# Redesigning a Minibinder against an ADP-ribosylglycohydrolase, Swap by Swap

The target is an ADP-ribosylglycohydrolase from Bacteroidota; the sequence shown may be one domain of it.

Target sequence: MTMKGEVPYHLLPFSLNLFAMLGAIIGDIVGSRFEFSAPPKPDFKLFTDDADCSYTDDTICTVAIADAIMNGRGYREALLDWCRRYPNPMGGYGLRFSDWIASDDPQPYGSFGNGSAMRVSPVGWLFHDYHEVLAEAQKSAAPSHNHPEGIKGAQCIATLIYWLRTCRITKDEVEAAVRRNFGYEIPPLRDIYKIGSEGHFDGTCQETVPWAIRCFLESESFEDAIRIAVMADGDTDTKADITGAIAEAFYEVPETLAEQAFEYLPQDMLEILIQFQETMQGEVEE

Starting binder, the first working design: NKKQRVENLFALLALLEELTEEAEEFKKKQKGDSEDGKKTLRRIRVLLEMVKLMFKRLKRRAKEDGDDDFDDDLEELEEMIDELEEIAEEIMQ

Structure prediction before any mutation:
Amino acid sequence: MTMKGEVPYHLLPFSLNLFAMLGAIIGDIVGSRFEFSAPPKPDFKLFTDDADCSYTDDTICTVAIADAIMNGRGYREALLDWCRRYPNPMGGYGLRFSDWIASDDPQPYGSFGNGSAMRVSPVGWLFHDYHEVLAEAQKSAAPSHNHPEGIKGAQCIATLIYWLRTCRITKDEVEAAVRRNFGYEIPPLRDIYKIGSEGHFDGTCQETVPWAIRCFLESESFEDAIRIAVMADGDTDTKADITGAIAEAFYEVPETLAEQAFEYLPQDMLEILIQFQETMQGEVEE
Amino acid sequence: NKKQRVENLFALLALLEELTEEAEEFKKKQKGDSEDGKKTLRRIRVLLEMVKLMFKRLKRRAKEDGDDDFDDDLEELEEMIDELEEIAEEIMQ
């Protein structure tokens, strides 16, 4: 079966998720309250009504990347605009990224933190050529995370989203394709849970990207992927963000999770989500 | 909080109203099938679906909590959604 240049059946209008780009956002919000606490029991409530769930810098940056692509803005410009609008997200920004946001002339600072991978999911949806996906993932990372490992992390996640949503690979092929194309070894879930429970998580792309991929590989649904990622402990919102982004490319996002996520987002972010879905639907219809 | 969610819904409905007016102008100019006219109709459809989901959940939560502080706002929101959905369906025919 050739998949190049063809629209897979699950991308047809009545078979599409209504709202793409939500997987990262749901993962961020659900994981936000567990960043500094013990991992939950498996049956935890994904969303709570109290004040301990919120979008974080993960969502802000993801929205910024989507805005940049759809509205013809530079990635640096969009990241600065959105992050300066939302200077105090739950959990804050990373220390060096906070300095970058505040700078009059911010320059890349060689980061290989997972912040590049956490924000990249719009690239995997909005570009339709493998080499374009790689190039734009690099550009989305480069304003801050220009270390080769920071770029590679973003490229891996964006490419995986592209491959899964276009049916270029099956779930069973993911581990081998990632190893071959990006050099990541994907650890067993048991090792991820052990490292998280011991507090040794390091926040790099080299560790986070393979962990998120394993959480997706072990899952049976979108919700299951989020639960597995949150239960792994350690940088929980970002791990769940990236896992959710991958899972959305393969599973349908339940309508009930989408409607809950919308309640956490301010109007200007909701407008980006509307525009994103309009863009995706227009491309399918043509 | 519920107040913010109500305010967000009113703001999104104002946007939906603007889009329906824009779509009616395209139709008057016989440009409904133009690229810009089709784009406006897609945006109306997406926005209407989002608003309906958000309202349905807000109404369900108010009932579950026994909270009637926003009953007048909920009635107004429902009327606006029903009216704009009817207008949108007429435009899309």

Every structure and every outcome below was computed, with binding effects judged from modelled complexes and how well their interfaces scored; nothing was measured.

## Arg42Met

Engagement of the target by the Arg42Met variant was predicted to wane sharply, so Arg42 stayed. This residue sits on the binder's helix 2. In the working design it lay against the target's Gln281, Gly282 and Glu285, and formed a salt bridge with Glu285. Methionine is also long and flexible, but it carries no charge and cannot make that salt bridge. The mutant's model gave no reliable placement on the target, so there were no new contacts to compare. The likely reason for the drop is the lost positive charge beside an acidic residue.

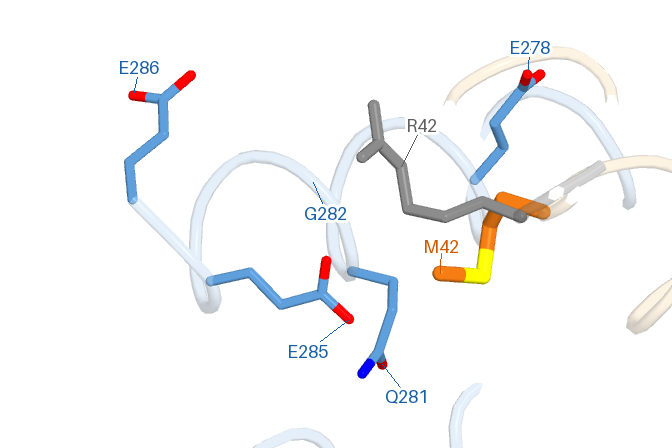
Arg42Met in close-up, with the old side chain in gray, the new one in orange, and target residues including Gln281, Gly282 and Glu285 in blue. Dashes in these pictures mark polar contacts in a single prediction; the discussion ignores those that don't recur across predictions.

## Leu53Gly

As for Leu53Gly, the binder was predicted to end up binding much worse, and the working design kept its leucine. Leu53, also on helix 2, rested against the target's Glu255, touching the side chain of an acidic residue rather than a greasy pocket. Glycine has no side chain to offer there, and it also tends to loosen a helix. Either effect could account for the result. The model could not settle on a trustworthy position for this mutant, so the two cannot be told apart.

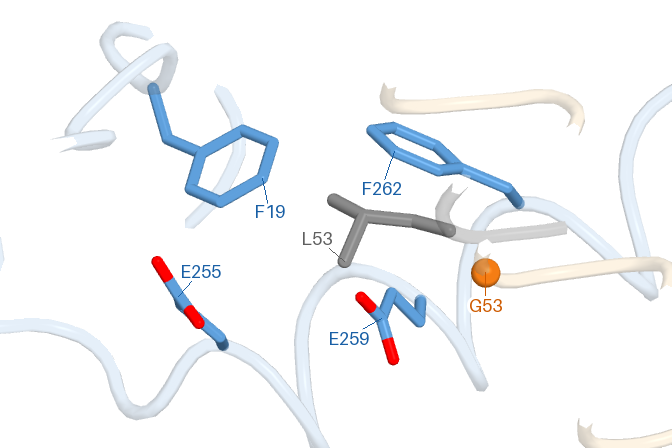
Leu53Gly in close-up, with the target's Phe19, Glu255, Glu259 and Phe262.

## Glu35Lys and Val46Ser

The paired Glu35Lys and Val46Ser substitution was predicted to reduce affinity for the target severely, and neither swap was kept. Both positions are on helix 2. Glu35 sat near the target's Glu286, an unfavorable pairing of like charges, so lysine looks sensible on paper. Val46 packed on the target's Ile274 and Gln277, and serine replaces its greasy surface with a small polar one. No dependable pose came out of the model. Because the swaps arrived together, the loss cannot be assigned to either, and the charge reversal at 35 remains untested on its own.

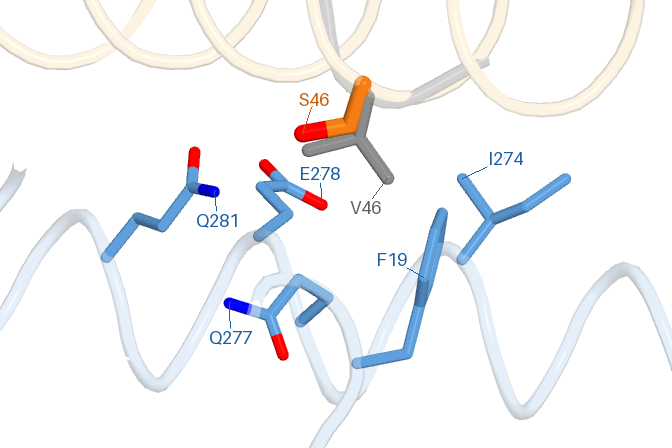
Val46Ser laid onto the earlier design's pose, with the target's Phe19, Ile274, Gln277, Glu278 and Gln281.

## Met50Ile and Arg57Lys

Engagement of the target by the Met50Ile and Arg57Lys variant was predicted to fall away steeply, and the working design was left unchanged. On helix 2, Met50 reached a greasy cluster on the target: Phe19, Phe262, Leu270 and Ile274. Arg57, further along the same helix, touched Glu259, Gln260 and Glu263, with a hydrogen bond to Gln260 and a salt bridge to Glu263. Both swaps look conservative, since isoleucine is still greasy and lysine still positive. Yet isoleucine is shorter and more rigid than methionine, and lysine has fewer hydrogen-bonding groups than arginine. Either change may have hurt; the pair does not show which, and the mutant's placement was too uncertain to help.

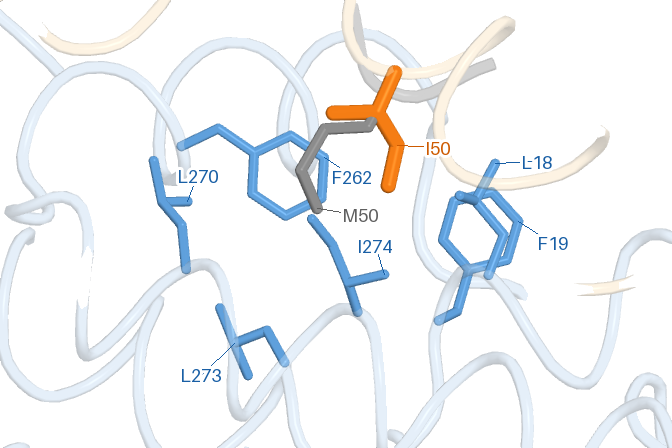
Met50Ile in close-up, with the target's Leu18, Phe19, Phe262, Leu270, Leu273 and Ile274.

## Leu12Ile and Met54Ala

As for Leu12Ile with Met54Ala, the binder was predicted to end up binding far worse, so both original residues remained. Leu12 is on helix 1 and made only light contact with the target's Gln267, Leu270 and Ile274. Met54, on helix 2, packed against Phe262 and Leu270. Alanine is much too short to fill the space of a methionine, so a gap beside Phe262 is a reasonable suspect. Still, the leucine changed too, and the model offered no firm pose from which to separate the two.

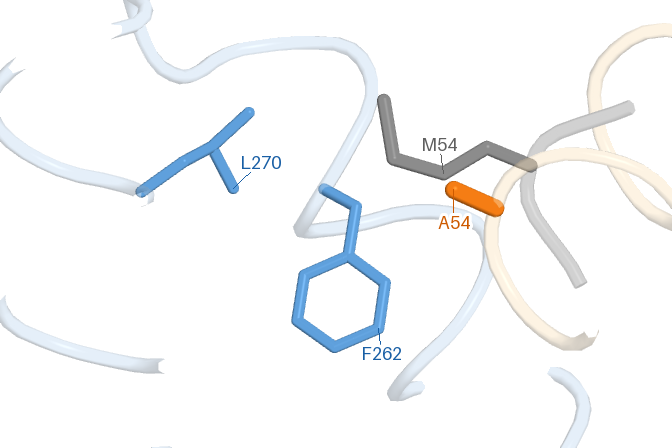
Met54Ala in close-up, with the target's Phe262 and Leu270.

## Glu49Trp and Met54Asn

The Glu49Trp and Met54Asn substitution was predicted to reduce affinity for the target by a large margin, and it was set aside. Glu49, on helix 2, had no lasting contact with the target, so tryptophan brought a bulky aromatic ring to a place where nothing had been touching. At Met54, asparagine put a shorter, polar group against the greasy Phe262 and Leu270. Crowding at 49 and a polar mismatch at 54 are both plausible causes. The mutant had no well-defined placement, and the blame stays shared.

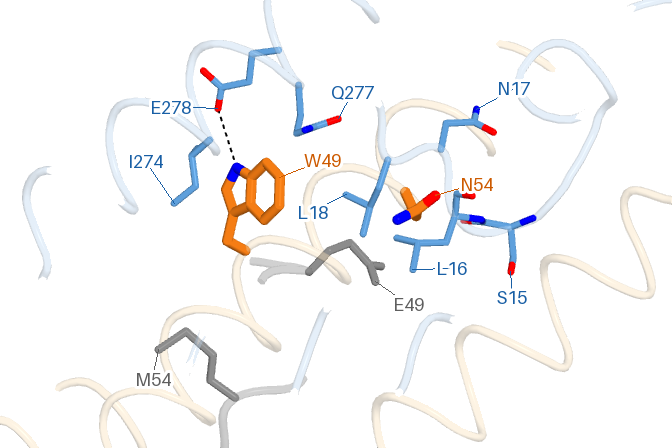
Glu49Trp and Met54Asn in close-up, with target residues including Leu16, Leu18, Ile274 and Gln277.

## Leu12His

Engagement of the target by the Leu12His variant was predicted to drop heavily, and Leu12 was retained. This time position 12 changed alone. Its leucine had only grazed the target's Gln267, Leu270 and Ile274, yet the model lost any convincing placement once histidine stood there. Histidine is more polar than leucine and suits greasy neighbors such as Leu270 and Ile274 less well. That is the probable reason, though such slight contacts do not readily explain so large a fall.

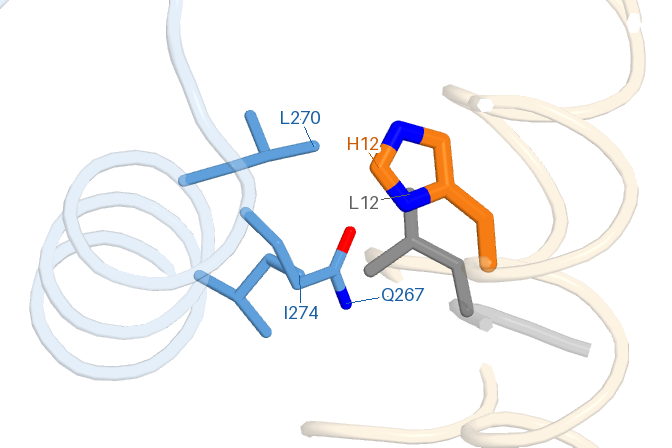
Leu12His in close-up, with the target's Gln267, Leu270 and Ile274.

## Arg45His

As for Arg45His, the binder was predicted to end up binding much more poorly, so the arginine stayed. Arg45, on helix 2, formed a salt bridge with the target's Glu285. Histidine is shorter and is mostly uncharged at neutral pH, so it is a weak stand-in for a partner to glutamate. The loss of that charge pairing is the likeliest explanation, although the mutant's uncertain pose left no new contacts to confirm it.

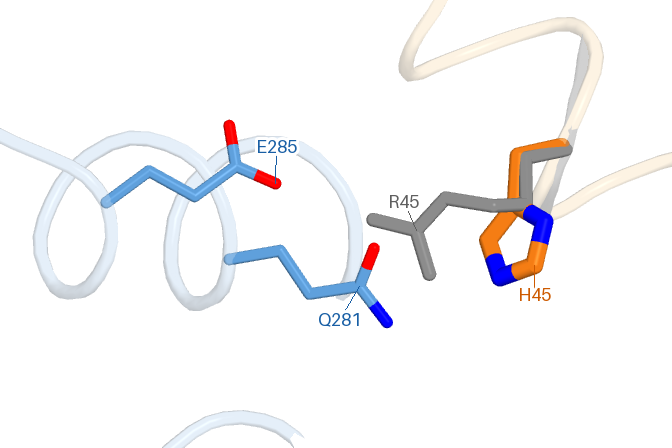
Arg45His laid onto the earlier design's pose, with the target's Gln281 and Glu285.

## Glu49Gln

The Glu49Gln substitution was predicted to enhance affinity for the target, and it was carried forward into the working design. Glutamine is nearly the same size as glutamate but has no negative charge. Neither residue held a steady contact with the target. The one recorded gain was nearby, where the binder's Leu53 now also packed on the target's Glu259. Removing a negative charge from a helix that faces an acidic surface may have helped, but the contacts alone do not prove it.

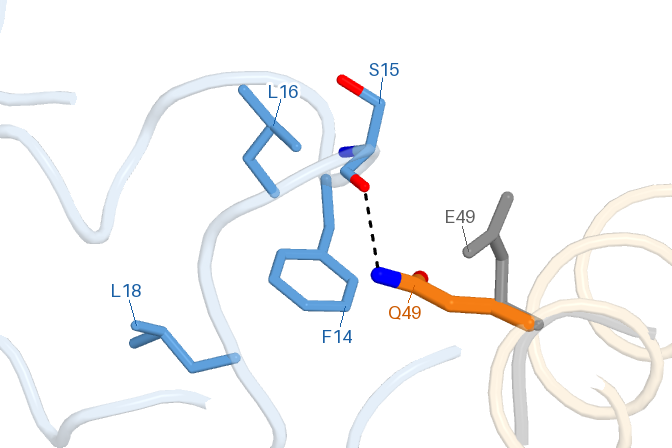
Glu49Gln in close-up, with the target's Phe14, Ser15, Leu16 and Leu18.

## Arg45Tyr

Engagement of the target by the Arg45Tyr variant was predicted to decline drastically, and Arg45 was kept again. In the updated working design this arginine made a hydrogen bond to the target's Gln281 as well as its salt bridge with Glu285. Tyrosine can form hydrogen bonds, but it has no positive charge to set against Glu285. As with histidine here, the missing charge is the simplest inference. Once more the model did not find a placement worth trusting.

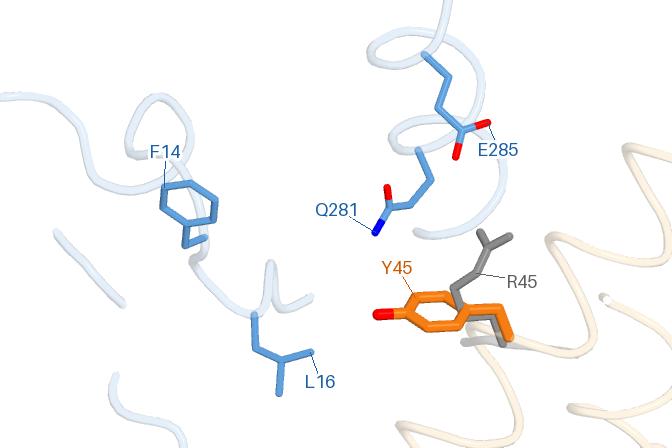
Arg45Tyr in close-up, with the target's Phe14, Leu16, Gln281 and Glu285.

## Ala11Gly and Glu64Arg

As for Ala11Gly with Glu64Arg, the binder was predicted to end up binding better, and both swaps joined the working design. Position 11, on helix 1, made only a glancing contact with the target's Gln267, before and after. Position 64, toward the end of helix 2, changed more: glutamate had no steady contact, while arginine formed a salt bridge with the target's Asp49. Leu53 lost its packing on Glu259 along the way. The new charge pairing is the more visible candidate for the gain, but the swaps were never separated.

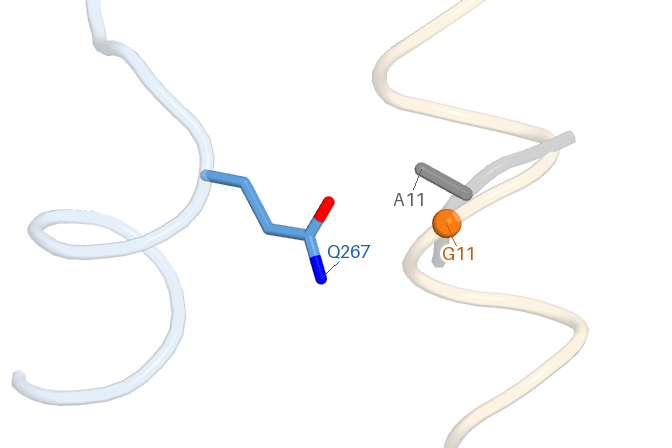
Ala11Gly in close-up, with the target's Gln267.

## Arg61Met

The Arg61Met substitution was predicted to reduce affinity for the target greatly, and Arg61 remained. On helix 2, this arginine held a salt bridge with the target's Glu263. Methionine had no steady contact with the target at all. Other contacts went too: the side chain of Asn8 lost its hydrogen bond to the backbone of the target's Leu265, Leu53 came off Glu255, and Arg57 came off Glu259. Losing a positive charge in an acidic area is the probable root of the trouble.

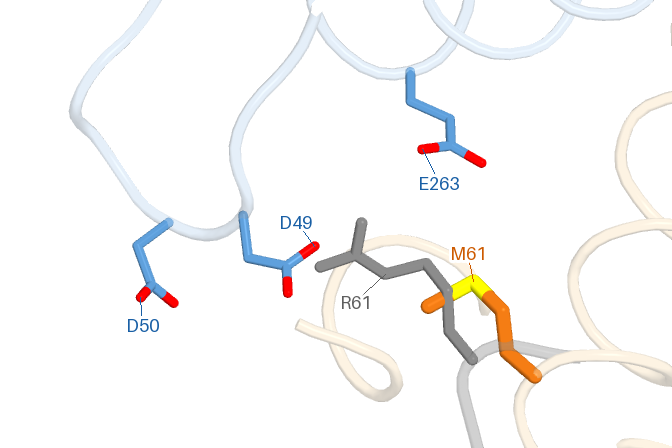
Arg61Met in close-up, with the target's Asp49, Asp50 and Glu263.

## Leu53Ile

Engagement of the target by the Leu53Ile variant was predicted to weaken very substantially, so Leu53 was kept. Here the local contacts seem to point the other way. Leucine packed on the target's Glu255, while isoleucine packed on Phe19, Glu259 and Phe262, and Gln49 gained a hydrogen bond to Asn17. But the whole binder shifted, and Arg5 left Glu263, Leu15 left Glu271, and Leu47 left Ile274. Isoleucine has the same number of atoms as leucine but a different shape, which may be enough to favor another placement. Richer contact at one residue did not make up for losses elsewhere.

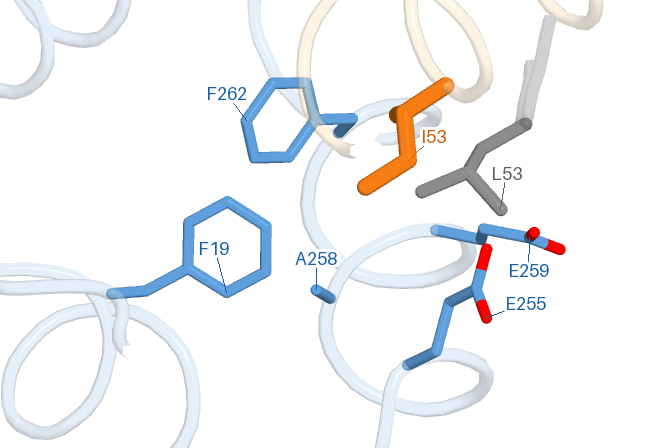
Leu53Ile in close-up, with the target's Phe19, Glu255, Ala258, Glu259 and Phe262.

## Arg5Met

As for Arg5Met, the binder was predicted to end up binding far better, and methionine was carried forward. Arg5, on helix 1, had a salt bridge with the target's Asp50 and packed on Glu263. Met5 kept the packing and gave up the salt bridge, and Arg57 also lost its packing on Glu263. A count of contacts would not have suggested a gain, let alone a large one. At most, one can infer that the charge at position 5 was dispensable, unlike those at 42, 45 and 61.

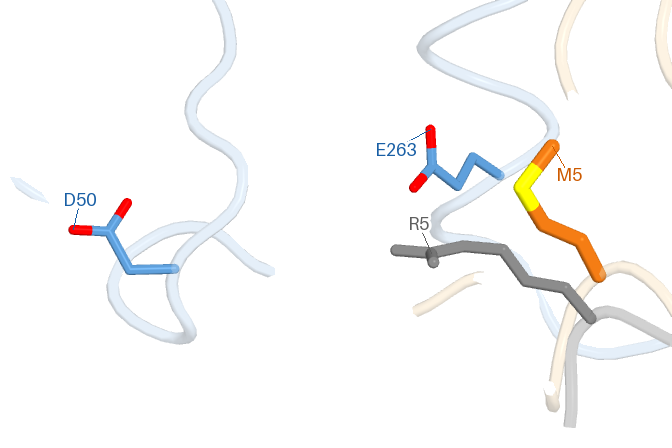
Arg5Met in close-up, with the target's Asp50 and Glu263.

## Leu15Ile and Val46Ala

The Leu15Ile and Val46Ala substitution was predicted to enhance affinity for the target, and both swaps entered the working design. On helix 1, Ile15 packed on the target's Glu271 just as Leu15 had. On helix 2, Val46 had touched Phe19, Ile274 and Gln277, whereas Ala46 kept only Gln277. Around them, Met50 gained packing on Leu273 and Arg57 gained a salt bridge with Asp49; Arg42 now packed on Glu278 but lost its salt bridge with it. The smaller alanine may have let neighbors settle closer, though which swap mattered is unknown.

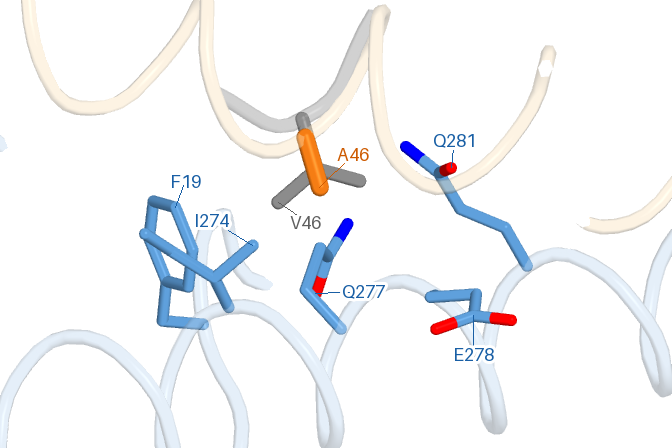
Val46Ala in close-up, with the target's Phe19, Ile274, Gln277, Glu278 and Gln281.

## Asn1Met

Engagement of the target by the Asn1Met variant was predicted to persist essentially unchanged, so the swap was not adopted. Asn1 lies in the loose start of the binder and only skimmed the target's Glu263. Met1 packed on Glu263 and Tyr264, and Lys56 gained a salt bridge with Glu259, while Leu53 lost its contact with Leu18. These gains and losses may roughly cancel, and a flexible chain end often contributes little.

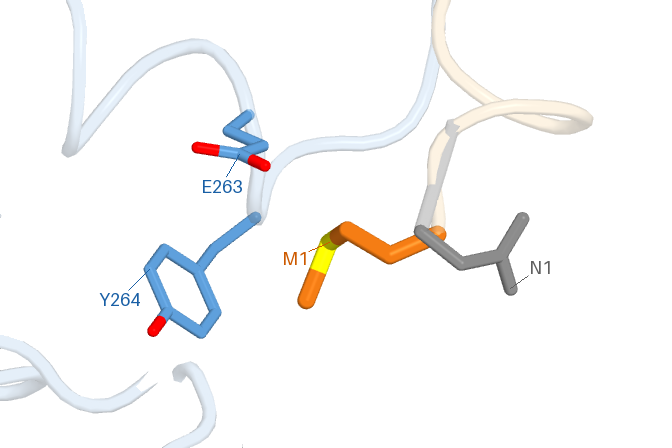
Asn1Met in close-up, with the target's Glu263 and Tyr264.

## The final design

The best design was the one carrying Arg5Met, Ala11Gly, Leu15Ile, Val46Ala, Glu49Gln and Glu64Arg. It was predicted to bind far better than the start, with a confidently modelled interface.

Final binder sequence: NKKQMVENLFGLLAILEELTEEAEEFKKKQKGDSEDGKKTLRRIRALLQMVKLMFKRLKRRAKRDGDDDFDDDLEELEEMIDELEEIAEEIMQ

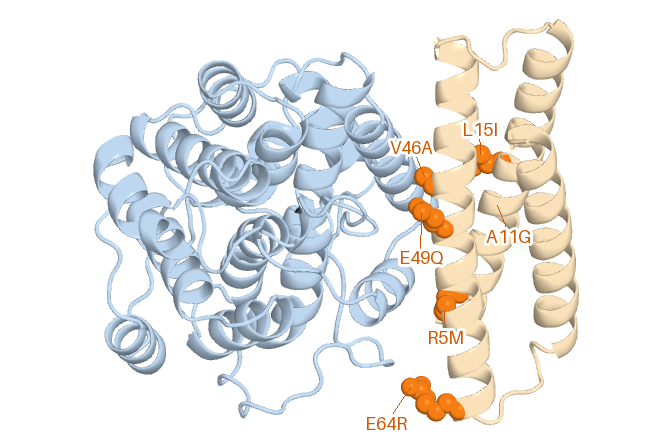
The whole final complex, with the target in pale blue, the binder in pale orange, and the side chains that differ from the start as orange spheres.

## What this target wants from a binder

The predictions favor a binder whose helix 2 presents both greasy and positive side chains. Met50 and Met54 cover the target's Phe262 and Leu270, with Met50 also reaching Phe19, Leu273 and Ile274. Long, flexible, greasy residues suit these places, although every swap tried at either one came with a partner. Leu53 is better supported: glycine and isoleucine each failed there alone, so both the side chain and its shape seem to matter. Leu12 should stay greasy, since histidine alone was costly despite the light contact.

The target's acidic residues call for arginine at chosen points. Arg42 and Arg45 face the region around Glu285, and Arg61 faces Glu263; each lost heavily in the predictions when replaced by an uncharged or weakly charged residue. Arg57 pairs with Asp49 and Glu263, but its lysine swap was never tested alone. Arg64 adds a salt bridge with Asp49, with its benefit still tied to Ala11Gly.

Positive charge is not wanted everywhere, as methionine at position 5 shows. At 49, an uncharged glutamine was favored over glutamate, while tryptophan failed only in company with a change at 54. Position 46 accepted alanine alongside Leu15Ile, so it does not appear to need bulk; serine there remains unresolved. The things to avoid are removing the key arginines, reshaping Leu53, and judging a swap by its own contacts while ignoring the pose of the whole binder.